The target was a DUF2203 family protein.

Target sequence: MTDTQLDIAASPRRIFTVDEANGMLPAIDAIFREMDAKSARARELSDLVADLEAYWGKSIDEAANDEHARYVMLKEELAAALQAVNEAAIRLTGLGCELKDPNRGLVDFYAYVNGDLVYLCWQRGEKDVAFWHTLEAGFPGRRPLLK

Starting minibinder sequence: SEEKKRIIKEMQEILDEMAEAVKEGKAETVALLKKIPGMSRAEIEEALQPLAIARSIVRDLQDAVSSLKWL

Structure prediction before any mutation:
């Protein structure tokens, strides 16, 4: 990593050793659990909002509708849940890793392997960081780290 | 890979259209059911359950297709 301000435009890239990446996994797992909880709540709220919209049509927007206040409250809670998911994803990338597939829990870490800049690749559920791939290849092209 | 990315984008567009069609179908079904004398809100909501299931399936498919770009 060069010590220049020109690299700041895309945020400085953090380079990990395998041990450093492994040390991050408990924090990354905790963020994924938070994202799971907030995403499940957002899905539940989205369904409730959609049910009110289907039943009432445009009249749900009228203050005289008996369910208008609940509708506004549910939409506010939905927006808050979606924001919490986004904030958790920002905290995850703020650790210096890249979230590639939120649904599968794919996380990449910049690292040097044999002098080449690559991604260390970890999928949620794997015991530790055990794979790498080139910046271009992605998950399907990952190879085991040699021990 | 440009072909794979194009196919994934087309699948996403189709699934987005399906999600909108389910939403529109729910609104139309409610409007028709409300014309039936004596139909309660609970009965209308129960009749909509197949469309709620369809929305959930489309949502799961959208997630699965989104994950294909990383394979």
């Amino acid at each position: 990593m060069t010590d220049t301000q020109l690299d700041i435009a895309a945020s400085p890239r953090r380079i990990f050793t395998v041990d450093e990446a492994n040390g991050m996994l408990p924090a990354i797992d905790a963020i994924f659990r938070e994202m799971d909880a907030k995403s499940a709540r957002a899905r539940e709220l989205s369904d409730l909002v959609a049910d009110l919209e289907a039943y009432w049509g445009k009249s749900i927007d009228e203050a005289a509708n008996d369910e208008h206040a609940r509708y506004v409250m549910l939409k506010e809670e939905l927006a808050a849940a979606l924001q919490a998911v986004n904030e958790a994803a920002i905290r995850l990338t703020g650790l210096g890793c890249e979230l590639k597939d939120p649904n599968r829990g794919l996380v990449d870490f910049y690292a040097y392997v044999n002098g080449d800049l690559v991604y260390l690749c970890w999928q949620r559920g794997e015991k530790d960081v055990a794979f790498w791939h080139t910046l271009e290849a992605g998950f399907p092209g990952r190879r085991p780290l040699l021990k | 890979s440009e072909e794979k990315k194009r196919i994934i984008k087309e699948m996403q567009e189709i699934l987005d259209e399906m999600a909108e069609a389910v939403k529109e179908g729910k609104a139309e079904t409610v409007a028709l059911l409300k014309k039936i004398p004596g139909m309660s809100r609970a009965e209308i909501e129960e009749a909509l359950q197949p469309l709620a299931i369809a929305r959930s399936i489309v949502r799961d498919l959208q997630d699965a297709v989104s994950s294909l770009k990383w394979l």

All structures and binding outcomes described here were predicted by computation, and none was measured in an assay.

The mutation S67T, placed in the starting design as the initial reference, seemed unfavorable to predicted binding. In helix 2 of the binder, S67 had hydrogen-bonded to target D101 and rested against target R104. Threonine made only a backbone hydrogen bond to R104. Nearby, binder D63 lost its hold on target N103, and binder W70 lost its hydrogen bond to the backbone of target K100. The added methyl group may have disturbed how this end of the helix sat.

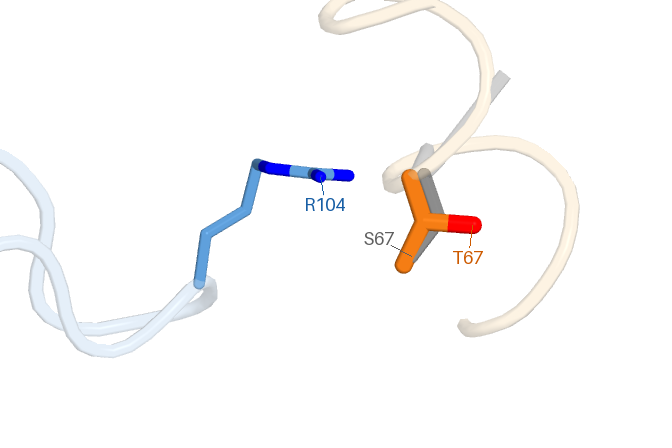
S67T beside target R104, with the old binder laid onto the new pose, the old side chain gray, the new one orange and the target blue. Each close-up shows one of several predicted models, with close polar atoms joined by dashes; the description keeps to bonds found in a majority of the models.

Under R59D, predicted affinity went down. Binder R59, in helix 2, had formed a salt bridge with target D47 while lying near the like charge of target R43. Aspartate paired with R43 instead, but the bridge to D47 disappeared. Binder R55 also lost its bridge to target D51 and its packing against D47, and binder K26 left target A54. Relieving a local repulsion apparently did not repay these losses.

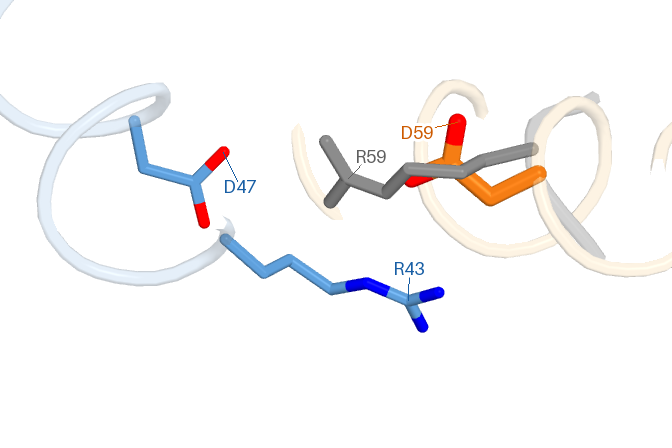
R59D with target R43 and D47.

The S67L mutant looked like a far worse binder than the reference in the model. Leucine lay against target R104 and made a backbone hydrogen bond to it, but had no hydroxyl to offer target D101. As with threonine, the links from binder D63 to target N103 and from binder W70 to the target K100 backbone were lost. New contacts from W70 to D101 and R104 evidently did not compensate.

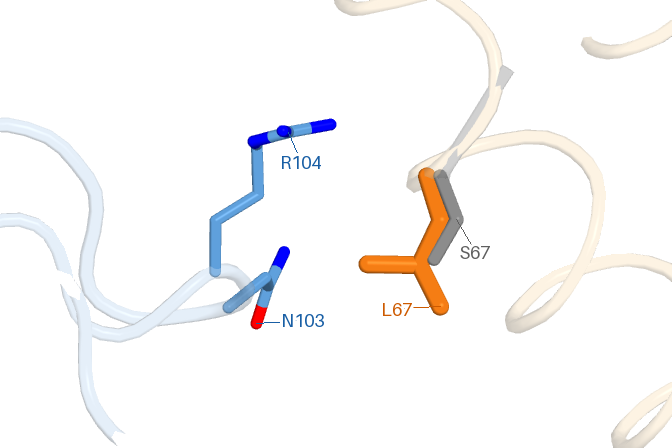
S67L with target N103 and R104, the old binder laid onto the new pose.

When K26M was applied, binding was predicted to strengthen, and this mutant became the reference. Binder K26, in helix 1, had formed a salt bridge with target D51 and leaned on target A54, whereas methionine only grazed them. These contacts did not explain the gain. Methionine favors helices and costs less than lysine to withdraw from water, and either property might have contributed.

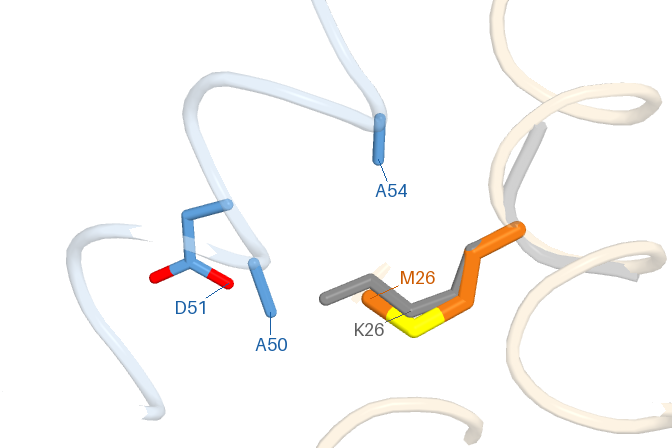
K26M with target A50, D51 and A54.

The computed verdict on S66A was improved binding, so the reference now carried K26M+S66A. Neither serine nor alanine at this helix 2 position made a lasting contact with the target, and neighboring binder S67 ceased to rest against target R104. The benefit was presumably indirect, since alanine has the higher helix propensity and could have steadied the segment bearing binder D63, S67 and W70.

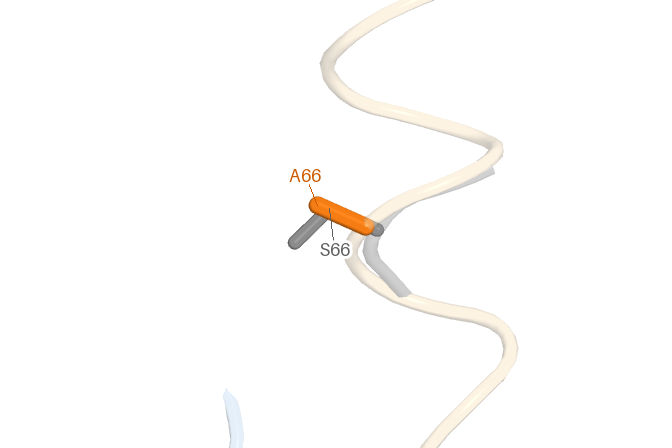
S66A, with no target residue near enough to draw.

Placed in this reference, R41H appeared highly unfavorable to predicted binding. Binder R41, in helix 2, had lain against target Y55 and formed a salt bridge with target E67. Histidine, shorter and mostly uncharged at neutral pH, kept the tyrosine contact but not the bridge. Farther along, the backbone hydrogen bond from binder D63 to target N103 also vanished. Touching Y55 alone seemed insufficient at this position.

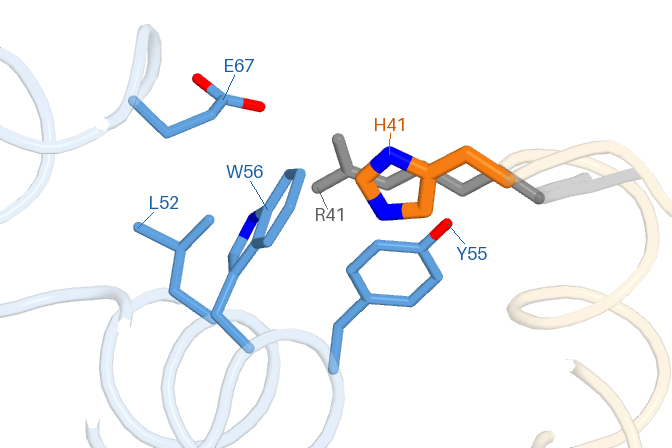
R41H with target L52, Y55, W56 and E67.

Under S1N, modelled affinity held about steady, and the mutation was not kept. The binder's first residue lay in a loop and had no persistent partner on the target as either serine or asparagine. Binder S56 gained hydrogen bonding to target R43, without evident benefit.

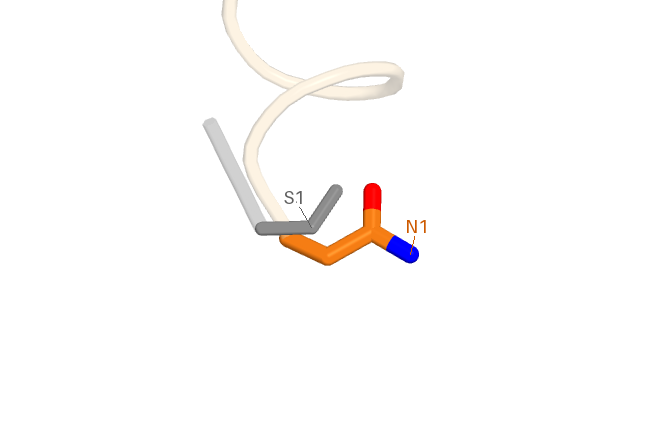
S1N, with no target residue close enough to show.

The R41N mutant was predicted to be a much poorer binder than the reference. No reliable bound arrangement emerged, so its contacts could not be described. Asparagine is short and neutral, and probably could neither stretch along target Y55 nor pair with target E67 as arginine had.

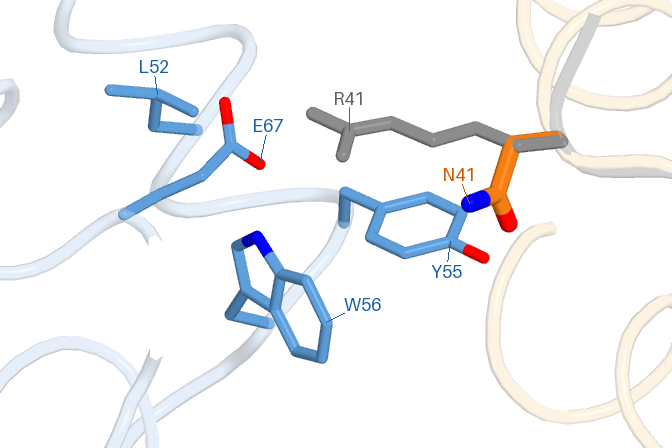
R41N laid onto the earlier design's pose, with target L52, Y55, W56 and E67.

With S67R applied, binding was expected to weaken greatly. Arginine gave up the serine's hydrogen bond to target D101 and merely brushed target R104. The hydrogen bonds from binder D63 and W70 to target N103 and K100 were again lost, and binder R55 lost contact with target A50. Because branched, hydrophobic and charged replacements shared the hydrogen bond losses, the likely requirement was a hydroxyl on a very small side chain.

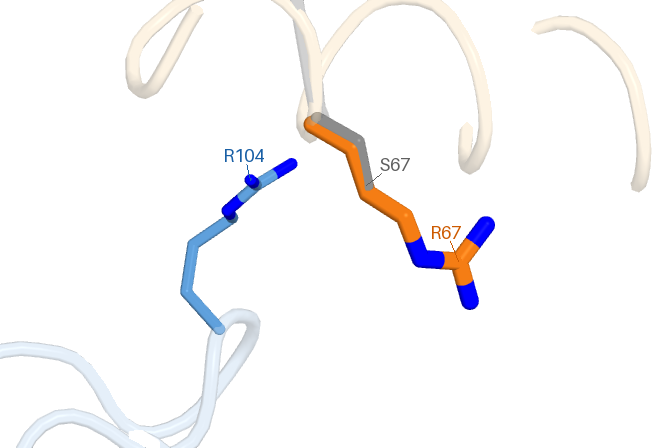
S67R with target R104, the old binder laid onto the new pose.

For V30T, the computed verdict was much worse binding. Binder V30, in helix 1, had nestled against target A54 and Y55, whereas threonine retained only Y55. The two side chains have nearly the same shape, but threonine carries a hydroxyl in place of a methyl group. That polar group was probably ill suited to the nonpolar surface formed by an alanine and a tyrosine ring.

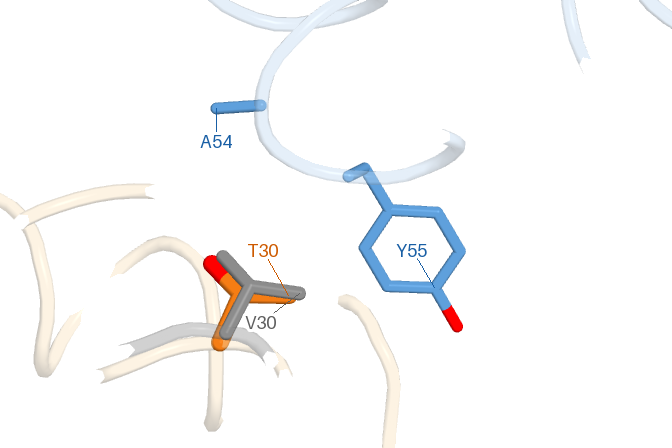
V30T with target A54 and Y55.

E10Q seemed inconsequential for predicted binding, and the reference stayed as it was. Neither glutamate nor glutamine at this helix 1 position engaged the target consistently, so removing the charge apparently mattered little.

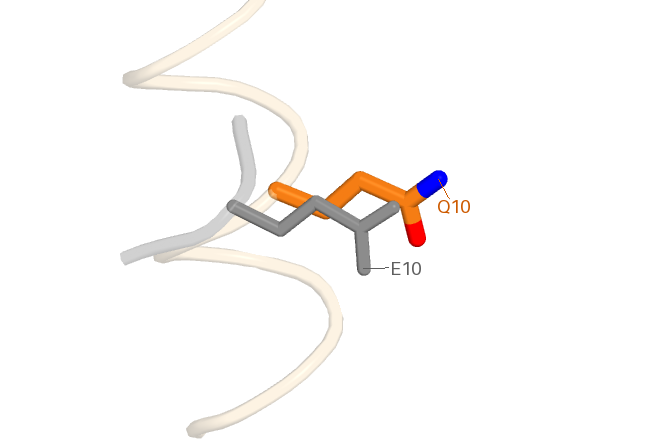
E10Q, with no target residue within drawing range.

Under L71Q, computed affinity fell. The binder's terminal leucine, just beyond helix 2, had rested on target P140, while glutamine lay against target R104 instead. A proline ring offers a nonpolar surface, which plausibly suited leucine better than a side chain ending in an amide.

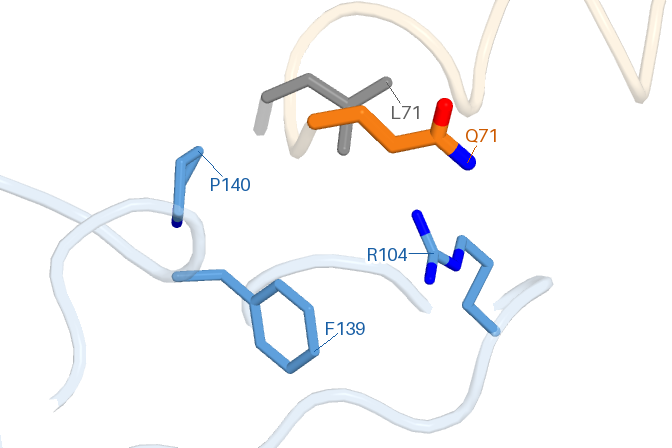
L71Q with target R104, F139 and P140.

In the model, the R55K mutant looked like a far weaker binder than the reference. Binder R55, in helix 2, had lain across target D47 and A50 and formed salt bridges with target D47 and D51. The lysine mutant could not be placed on the target with confidence. Since the positive charge was preserved, the result suggested a need for arginine's broad guanidinium group, which can span neighboring carboxylates more readily than an amino group can.

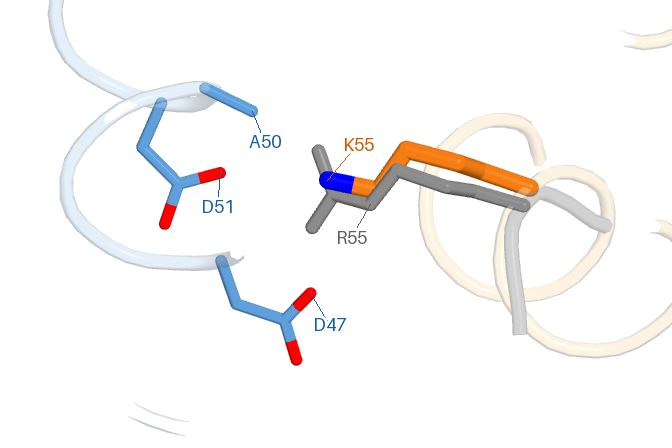
R55K with target D47, A50 and D51.

When R41F was introduced, binding was predicted to weaken sharply. Phenylalanine pressed against target L52, Y55, W56 and E67, but could not form the salt bridge to E67, and the binder shifted. Binder E45 gained a bridge to target R70, and binder W70 met target R124. Meanwhile, binder R55 lost its contact with target A50, binder D60 its bridge to target R43, and binder D63 its backbone hydrogen bond to target N103. Wider local packing seemingly could not replace the charge pair, which histidine and asparagine were also ill equipped to supply.

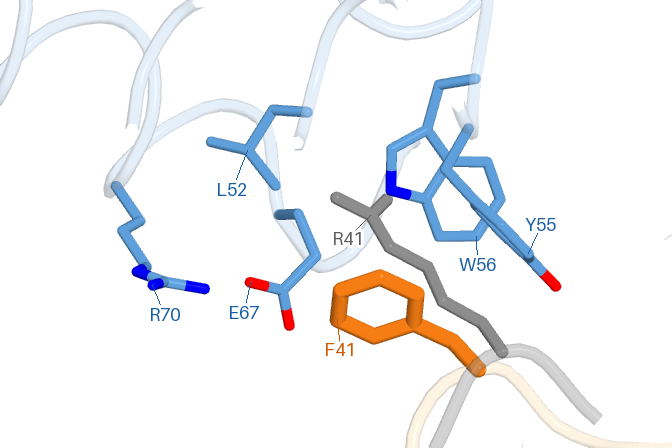
R41F with target L52, Y55, W56, E67 and R70, the old binder laid onto the new pose.

The predicted verdict on R55E was greatly worsened binding. The complex was too uncertain for new contacts to be assigned. Glutamate would have brought a negative charge to the spot where arginine had paired with target D47 and D51, presumably turning attraction into repulsion.

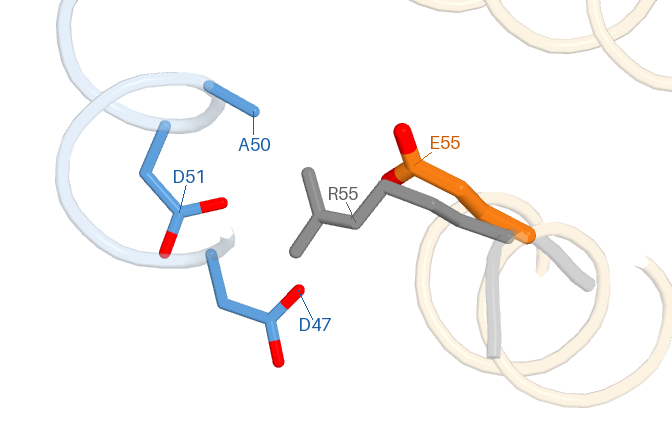
R55E laid onto the earlier design's pose, with target D47, A50 and D51.

Introduced into the reference, R55H seemed very unfavorable to modelled binding. It too yielded no trustworthy placement. Histidine lacks arginine's reach and dependable charge, so it probably could not bridge target D47 and D51. Together with the lysine and glutamate mutants, it pointed to a need for both the shape and the charge of arginine.

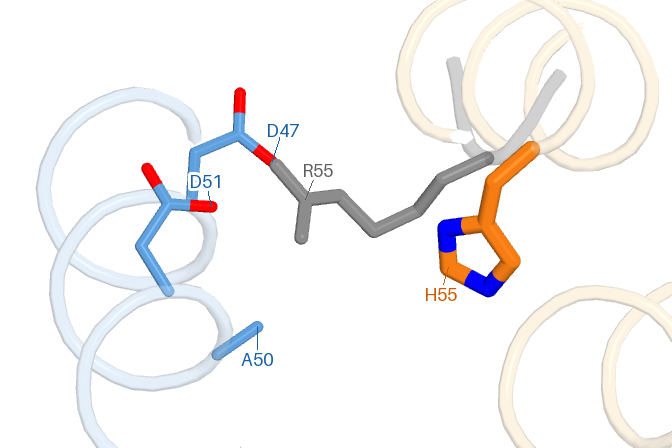
R55H laid onto the earlier design's pose, with target D47, A50 and D51.

Under W70E, expected affinity declined. Binder W70, at the end of helix 2, had lain against target K100 and D101 and hydrogen-bonded to the K100 backbone. Glutamate still touched these residues but lost the hydrogen bond, and binder D63 lost its own to target N103. The likely reason was that a carboxylate cannot donate a hydrogen bond as the indole nitrogen does, and its charge may also have been unwelcome beside D101.

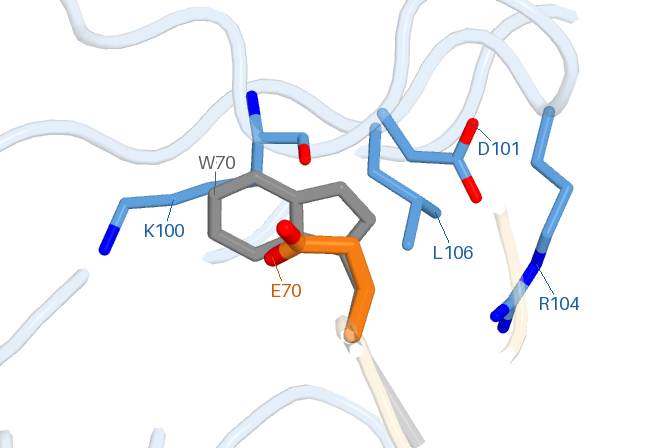
W70E with target K100, D101, R104 and L106.

The K34Y mutant was modelled as a far worse binder than the reference. Binder K34, in helix 1, had run alongside target Y55 and hydrogen-bonded to its backbone. Tyrosine also touched and hydrogen-bonded to Y55, but no longer to the backbone. That backbone bond may have been important, although such similar contacts did not fully explain so large a drop.

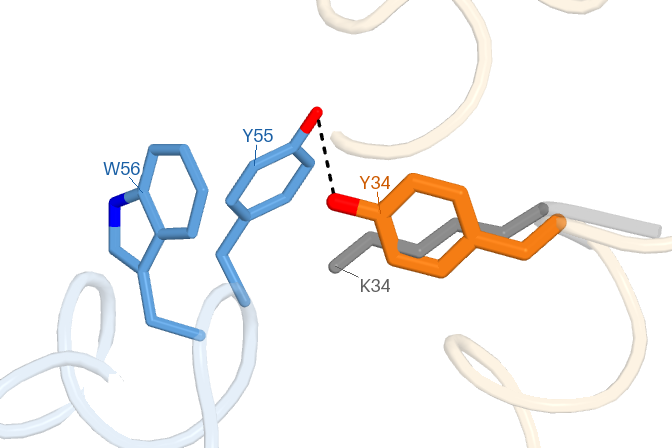
K34Y with target Y55 and W56.

The best design overall was therefore K26M+S66A. It was predicted to bind far better than the starting design, and its interface was modelled with confidence.

Final minibinder sequence: SEEKKRIIKEMQEILDEMAEAVKEGMAETVALLKKIPGMSRAEIEEALQPLAIARSIVRDLQDAVASLKWL

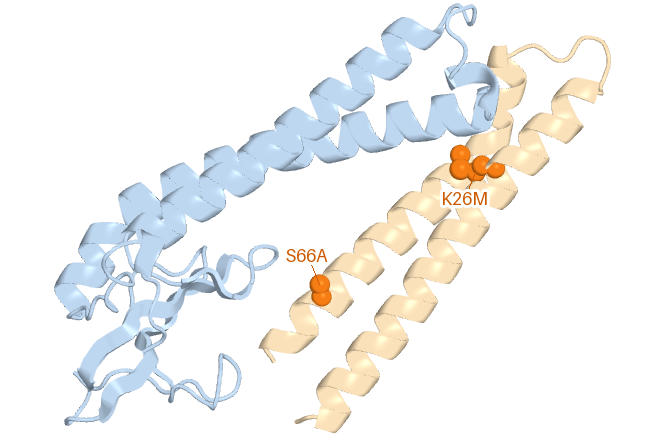
The whole final complex, with the target pale blue, the binder pale orange and the side chains of K26M+S66A as orange spheres.

The predictions favored a binder that engaged three areas of this target. Around target Y55, they favored nonpolar valine at binder position 30, lysine at 34 to reach the backbone, and arginine at 41 to pair with target E67. Binder I44 also lay against Y55 but was not varied. At target D47 and D51, they favored arginine specifically at binder position 55, and arginine over aspartate at 59, with the untested binder D60 pairing with target R43 nearby. Around target K100 to R104, they favored a small serine at binder position 67 and a hydrogen-bond-donating tryptophan at 70, followed by a nonpolar leucine at 71 against target P140.

The changes to avoid were added bulk at binder position 67, polar side chains at 30 or 71, tyrosine at 34, acids at 59 or 70, and replacement of the arginines at 41 or 55. The predicted gains came from methionine at 26 and alanine at 66, which made little or no contact with the target and left the main interface residues in place.